The target was small ribosomal subunit protein uS19c from Cyanidium caldarium.

Target sequence: MSRSIKKGPYVHFKLLKNTNNLNLSNSKRVIKTWSRSSVILPSMVGHTIAVHNGKIHVPIFISDQMVGHKLGEFAFTRSFRSHAKIDKKIRK

Starting antibody Fv, numbered sequentially along each chain (H: marks heavy-chain residues, L: light-chain residues, and target residues have no prefix): VH: EVKLEESGGGLVQPGGSLKLSCAASGFTISSADMSWVRQTPDKRLELVAATLGGGSFIYYPDSVKGRFTISRDRAKNTLYLQMSSLKSEDTAMYYCTRLEPLGGRVLAYWGQGTLVTVSA VL: DIVMTQSQKFMSTSVGDRVTVTCKASQNIFNQLAWYQQKPGQSPKGLIYSASTRASGVPDRFIGSGSGTDFTLTISNVQSGDLAEYFCQQGIILSLTFGAGTKLELK

A model of the two together, with the target as the first chain:
């Protein structure tokens, strides 16, 4: 019934398009995105991608060691609805 | 060759305003990523403003957002920090810096700093 | 935000010794770590970039290492001119947070 499906890396199409356009124009502009689930591709290395964390865009510098990670891993969520389970390791 | 020279520091009362200047030479300031970093009396360093991507992105930490404004004058090749609603905790040496993408954003060039003292 | 921790505020040493300054990040910053040296009365100066790359003009006795969350700056054959304060800084998120500094002093 249920099966494990290995999917390729997800990248929001507007993020990919903006990155490619900046690479073609050799531009230093900051890329804004809301796509926390997008996977960092090699074409993104050297760009600053500002990822929305629910409140602000967090500017993240992309290096080659980050390829394959998701952008959301670096844009901390400060929402009061992000669950208190994150606090479990700090009880003192 | 690259040189950054801050000015405009001084003594100011709480609630007051001050405008810092950073004269740049050896490069075109409007094409560079620039920031202001302060060092408080306890030696702690904090980024207080940055302008990236030719001015397409401006950053302020929560500690100064709404009170500080980074700007530049292309004709004078000068970076500014407008500070308002100053508090005693804003007392610090303020450095103008140029950022470089050297495996992360790094503060590659520093001025000598200008001292801001907020005291009644 | 990313907290950078330098657990030793002061370190005593002698000329010719080897010292190791530590820096820990509260989350993975890969190799996006810089070290700065600040001598009394001077502004900070870039020492190490990308965790291990020396800035131009920095002697090879300054060795940066580490990745992820744990980083070190090792100074071999300490000279009197190395007596300064050392700061680490994360470069991955634009807040560019710094460690509180480690001051290297003569015994």

All structures and binding outcomes here were computed predictions, and none was measured experimentally.

The first step, H:G103P with L:F30Y, was predicted to be very unfavorable for binding. H:G103 had only grazed F61, while L:F30 in CDR-L1 had nestled against Q65, M66, H69 and F74. The variant could not be placed reliably, so contacts could not show whether the stiffer loop or the added hydroxyl was responsible.

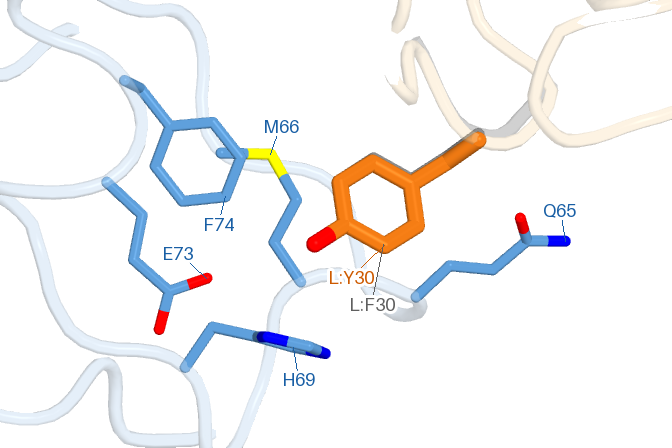
L:F30Y near Q65, M66, H69, E73 and F74, with the old side chain gray, the new one orange and target residues blue. In every panel, a dashed line is a polar contact in that particular model; the text follows the consensus of the predictions, so the two can differ.

With H:G53S and H:G104S, predicted affinity decreased. The antibody took a different pose: position H:53 moved from the edge of K28 and R29 to the edge of Q65, and H:104 lost its faint contact with F61. Either glycine may have allowed a loop shape that serine disfavored.

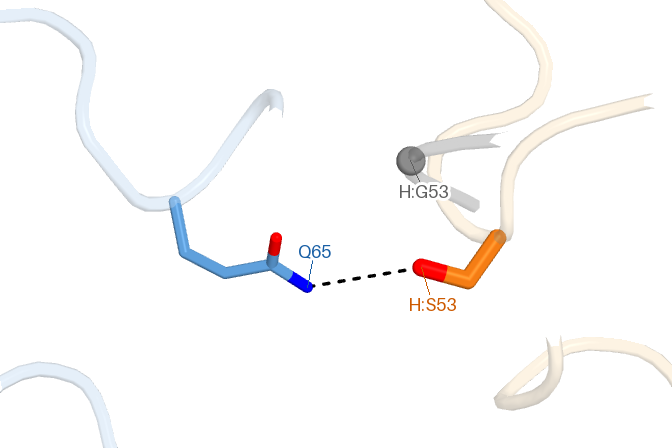
H:G53S near Q65, with the old binder laid onto the new pose.

H:R105Y in CDR-H3 and L:Q27Y in CDR-L1 strengthened modelled binding, and this variant became the current lead. H:Y105 kept the arginine's hydrogen bond to T48 and its contact with F61, and also packed on T48. Where L:Q27 had met only F76, L:Y27 lay against F74 as well and hydrogen-bonded to the E73 backbone. L:I2 and L:I93 also settled onto F76. Tyrosine plausibly suited this aromatic patch, though the substitutions were not tested separately.

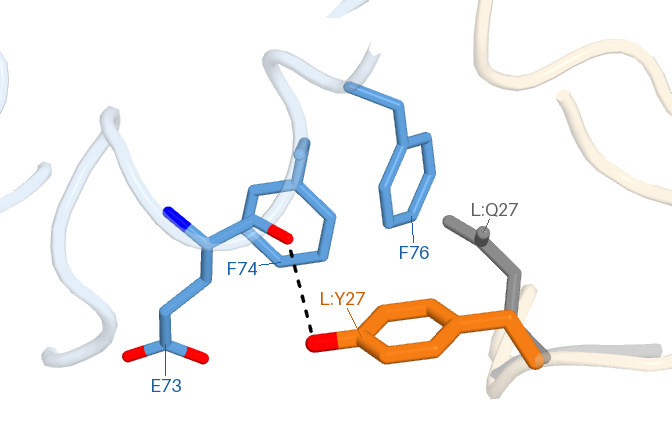
L:Q27Y beside E73, F74 and F76.

Following H:F57I and L:I93S, the target was expected to be bound far worse than by the current lead. H:F57 in CDR-H2 had spanned V30, K32, A50, H57 and P59; isoleucine no longer reached A50 or H57. L:S93 in CDR-L3 gave up the packing on F76, and H:L52 came off V30. Both substitutions removed nonpolar surface, a likely cause of the loss.

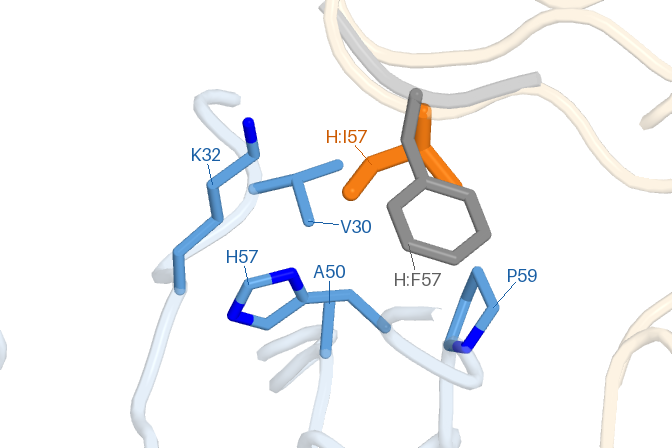
H:F57I among V30, K32, A50, H57 and P59, with the old binder laid onto the new pose.

H:Y59N with L:G91L was unfavorable for predicted binding. Before and after, H:59 only skimmed P59 and L:91 only skimmed F61, so the contacts left this result unexplained.

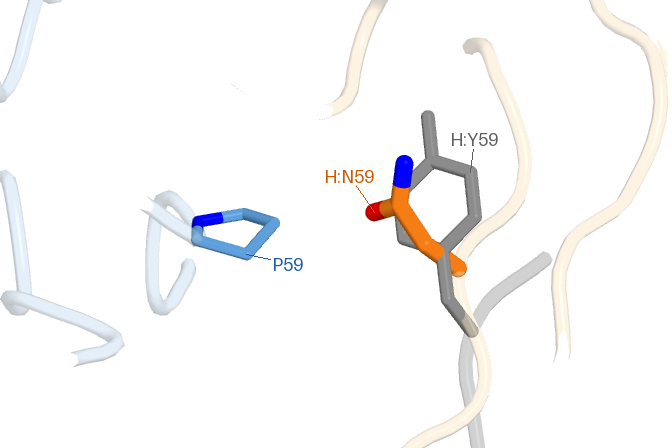
H:Y59N near P59.

The computed affinity of the H:Y59L, L:F30Q variant fell sharply. H:L59 packed on P59 and H:D33 gained a salt bridge to K28, but L:Q30 held only F74, letting go of Q65, M66 and H69. L:Y27 also lost F74, and H:F57 lost H57. The flexible, polar glutamine was probably a poor replacement for a flat ring.

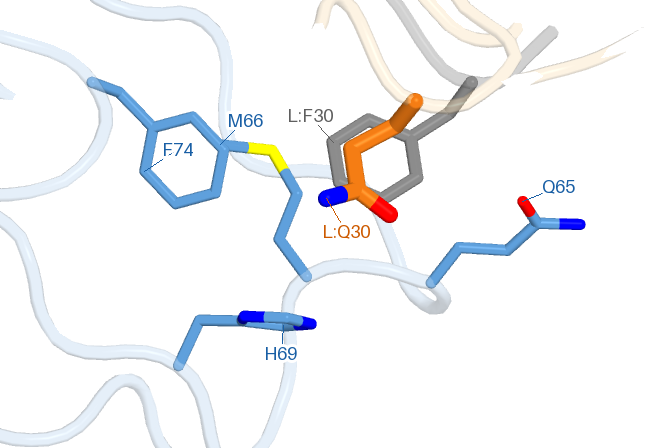
L:F30Q beside Q65, M66, H69 and F74.

Two CDR-H3 substitutions, H:Y105P and H:A108D, strengthened predicted binding and were carried forward. Proline gave up T48, hydrogen bond included, but stayed on F61; position H:108 had no lasting target contact either way. Elsewhere, H:S56 gained packing on R29 and a hydrogen bond to the V30 backbone, and L:L94 met F61. The benefit may have come indirectly, through a reshaped loop.

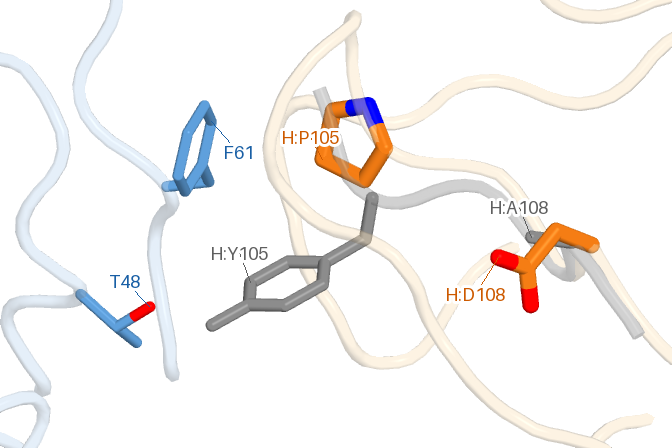
H:Y105P and H:A108D, with T48 and F61.

After H:S56Q and H:P105M, the target was predicted to be bound about as well as by the current lead, which was retained. Glutamine preserved the hydrogen bond to the V30 backbone and packed on V30 instead of R29. Methionine still covered F61, although L:L94 lost it. Both replacements seemed able to do the essential work of their predecessors.

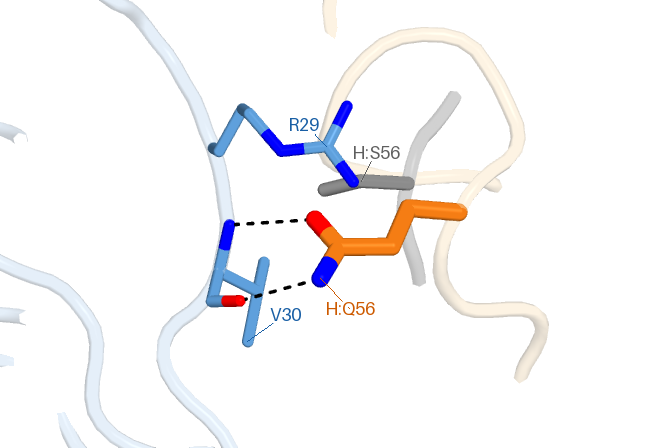
H:S56Q beside R29 and V30.

H:G53K with H:F57L was unfavorable for modelled binding. Leucine kept V30 and P59 but not K32, A50 or H57, and H:S56 lost its hydrogen bond. The lysine merely brushed K28, bringing positive charge near an already basic loop. As with isoleucine, an aliphatic side chain at H:57 covered less than the ring had.

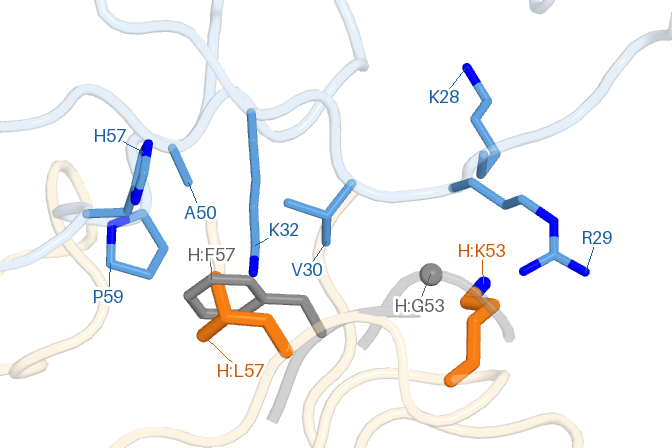
H:F57L and H:G53K with K28, R29, V30, K32, A50, H57 and P59.

For the H:P105I, L:I93P variant, predicted affinity dropped steeply. The pose changed, taking H:I105 off F61 and to the fringe of F76. L:P93 still packed on F76 and formed a backbone hydrogen bond with F61. Proline restricts the backbone and might have distorted CDR-L3, but the rearrangement obscured each substitution's part.

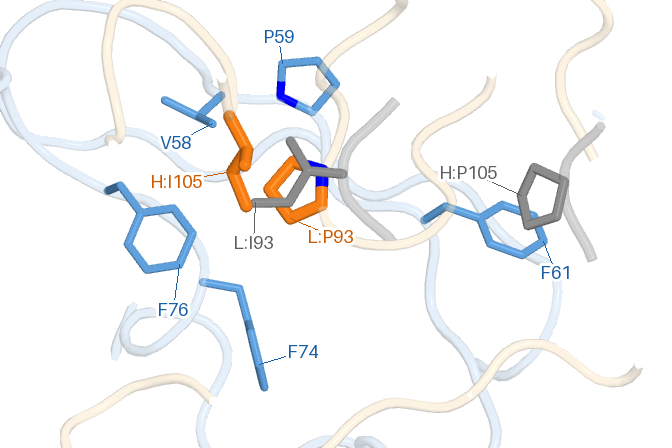
L:I93P and H:P105I with V58, P59, F61, F74 and F76.

H:L52I in CDR-H2 and H:L102I in CDR-H3 left computed binding essentially as it was, and neither was kept. Position H:52 traded P59 for V30, while H:102 lost a marginal contact with F61. These conservative swaps preserved size and hydrophobicity, which probably explained the tolerance.

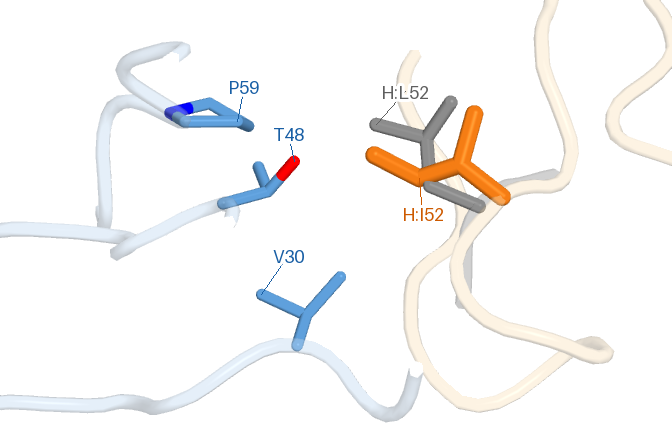
H:L52I near V30, T48 and P59.

Following H:A32M and L:I93F, the target was expected to be bound much less well than by the current lead. H:32 had no persistent target contact before or after. L:F93 reached beyond F76 to V58, I60 and F74, but the pose shifted, H:S56 lost R29 and V30, and L:I2 left F76. The larger ring may have won its contacts by displacing the rest of the antibody.

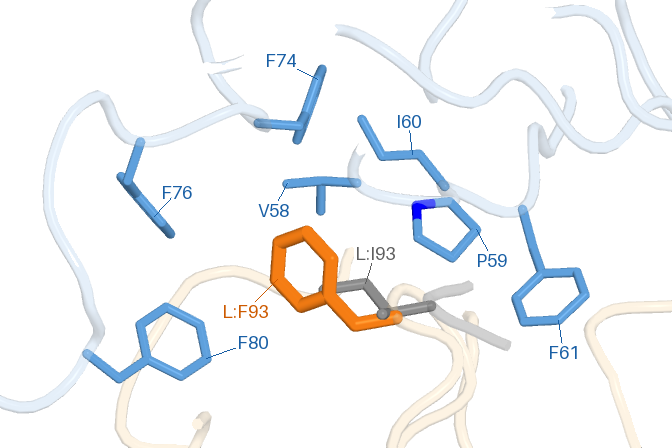
L:I93F among V58, P59, I60, F61, F74, F76 and F80.

H:Y59A with H:P101T was favorable for predicted binding, and the pair entered the current lead. Alanine dropped the packing that H:Y59 had by then made on P59, while threonine in CDR-H3 lay on F61 as proline had. L:I92 lost F74, but the framework residue L:D1 gained a salt bridge to R78. That distant charge pair may have helped; the local contacts offered no clear explanation.

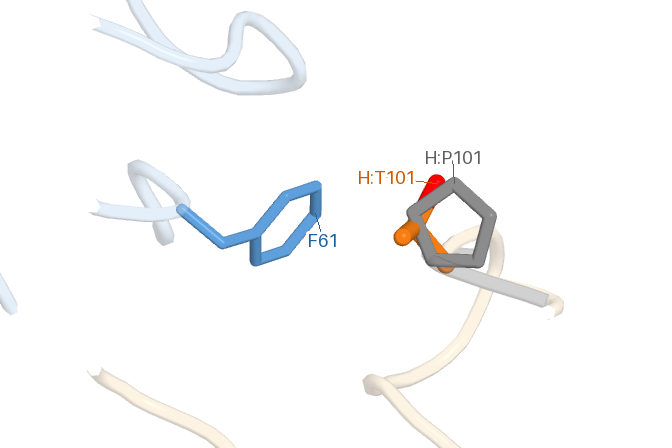
H:P101T against F61.

The modelled affinity of the L:Q32D, L:G91S variant decreased. Aspartate kept the hydrogen bond to S63, and serine, like glycine, scarcely met F61. The pose shifted, however, gaining some light-chain packing but breaking the L:D1 salt bridge and the contacts of H:S56 with R29 and L:L94 with T48. Together with the earlier leucine, this hinted that L:91 had little room for a side chain.

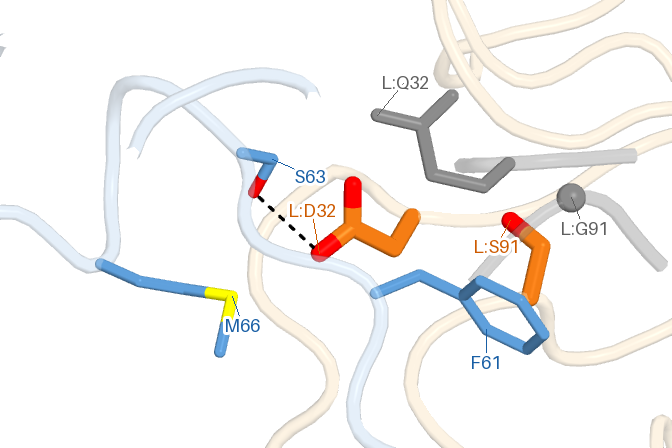
L:Q32D and L:G91S near F61, S63 and M66.

H:L52D in CDR-H2 and L:F30G in CDR-L1 greatly weakened predicted binding. Aspartate lay against nonpolar V30, where leucine had packed on P59. Glycine left only a trace of contact with Q65 and none with M66, H69 or F74. The pose shifted, and a new hydrogen bond from H:T101 to K28 came with the loss of the H:S56 contacts and the L:D1 salt bridge.

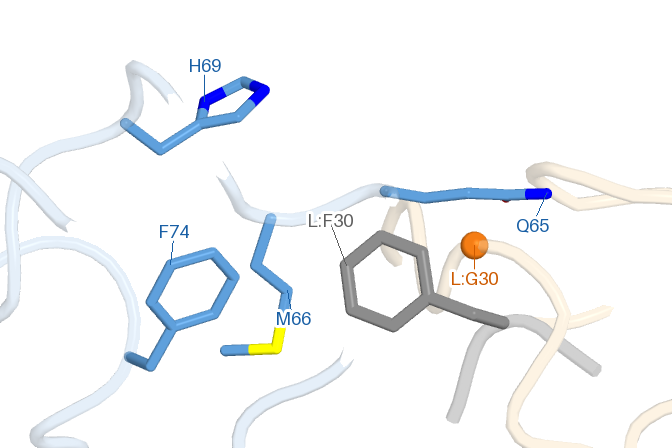
L:F30G beside Q65, M66, H69 and F74.

With H:L52D and H:S56T, the target was predicted to be bound worse than by the current lead. Aspartate again sat on V30, a poor partner for a charge. H:T56 lost R29 and the hydrogen bond to V30, only grazing K32. The decline was milder than when H:L52D accompanied L:F30G, consistent with the L:F30 ring mattering greatly.

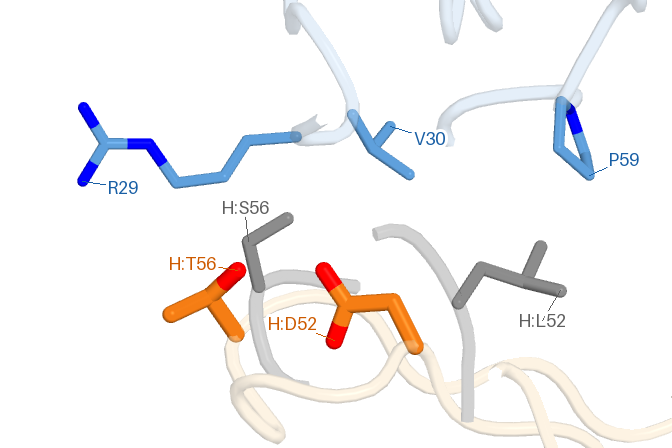
H:L52D and H:S56T near R29, V30 and P59.

The best design overall carried H:Y59A, H:P101T, H:R105P, H:A108D and L:Q27Y. It was predicted to bind far better than the starting antibody, with a confidently modelled interface.

Its sequence: VH: EVKLEESGGGLVQPGGSLKLSCAASGFTISSADMSWVRQTPDKRLELVAATLGGGSFIAYPDSVKGRFTISRDRAKNTLYLQMSSLKSEDTAMYYCTRLETLGGPVLDYWGQGTLVTVSA VL: DIVMTQSQKFMSTSVGDRVTVTCKASYNIFNQLAWYQQKPGQSPKGLIYSASTRASGVPDRFIGSGSGTDFTLTISNVQSGDLAEYFCQQGIILSLTFGAGTKLELK

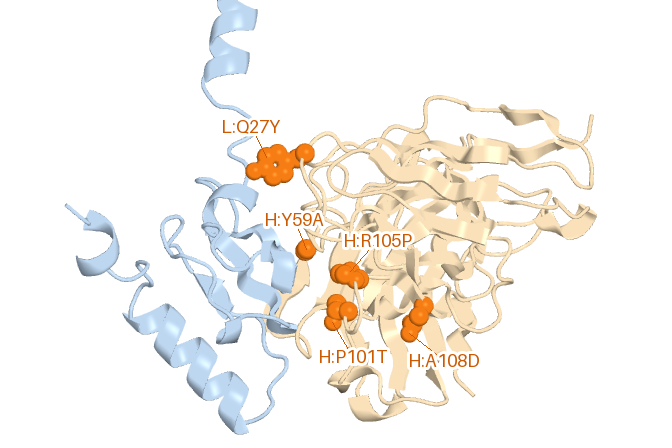
The whole final complex, with the target pale blue, the binder pale orange and side chains that differ from the start as orange spheres.

The predictions favored aromatic cover on both sides of the site: phenylalanine at H:57 across V30, K32, A50, H57 and P59, phenylalanine at L:30 against Q65, M66, H69 and F74, and tyrosine at L:27 on F74 and F76. Between them, L:I92 and L:L94 made backbone hydrogen bonds with F61 and P59, flanking an isoleucine at L:93 that fitted V58 and F76. H:T101 and H:P105 rested on F61, with methionine apparently acceptable at H:105, while H:52 suited leucine or isoleucine. Polar support came from H:S56 bonding to the V30 backbone, L:Q32 bonding to S63, and the acidic H:D33 and L:D1 pairing with K28 and R78.

The predictions argued against replacing L:F30, H:F57 or L:I93, putting aspartate at H:52, or enlarging the glycines at H:53 and L:91. Because substitutions always came in pairs, these preferences remained inferences, firmest where different replacements at one position fared alike.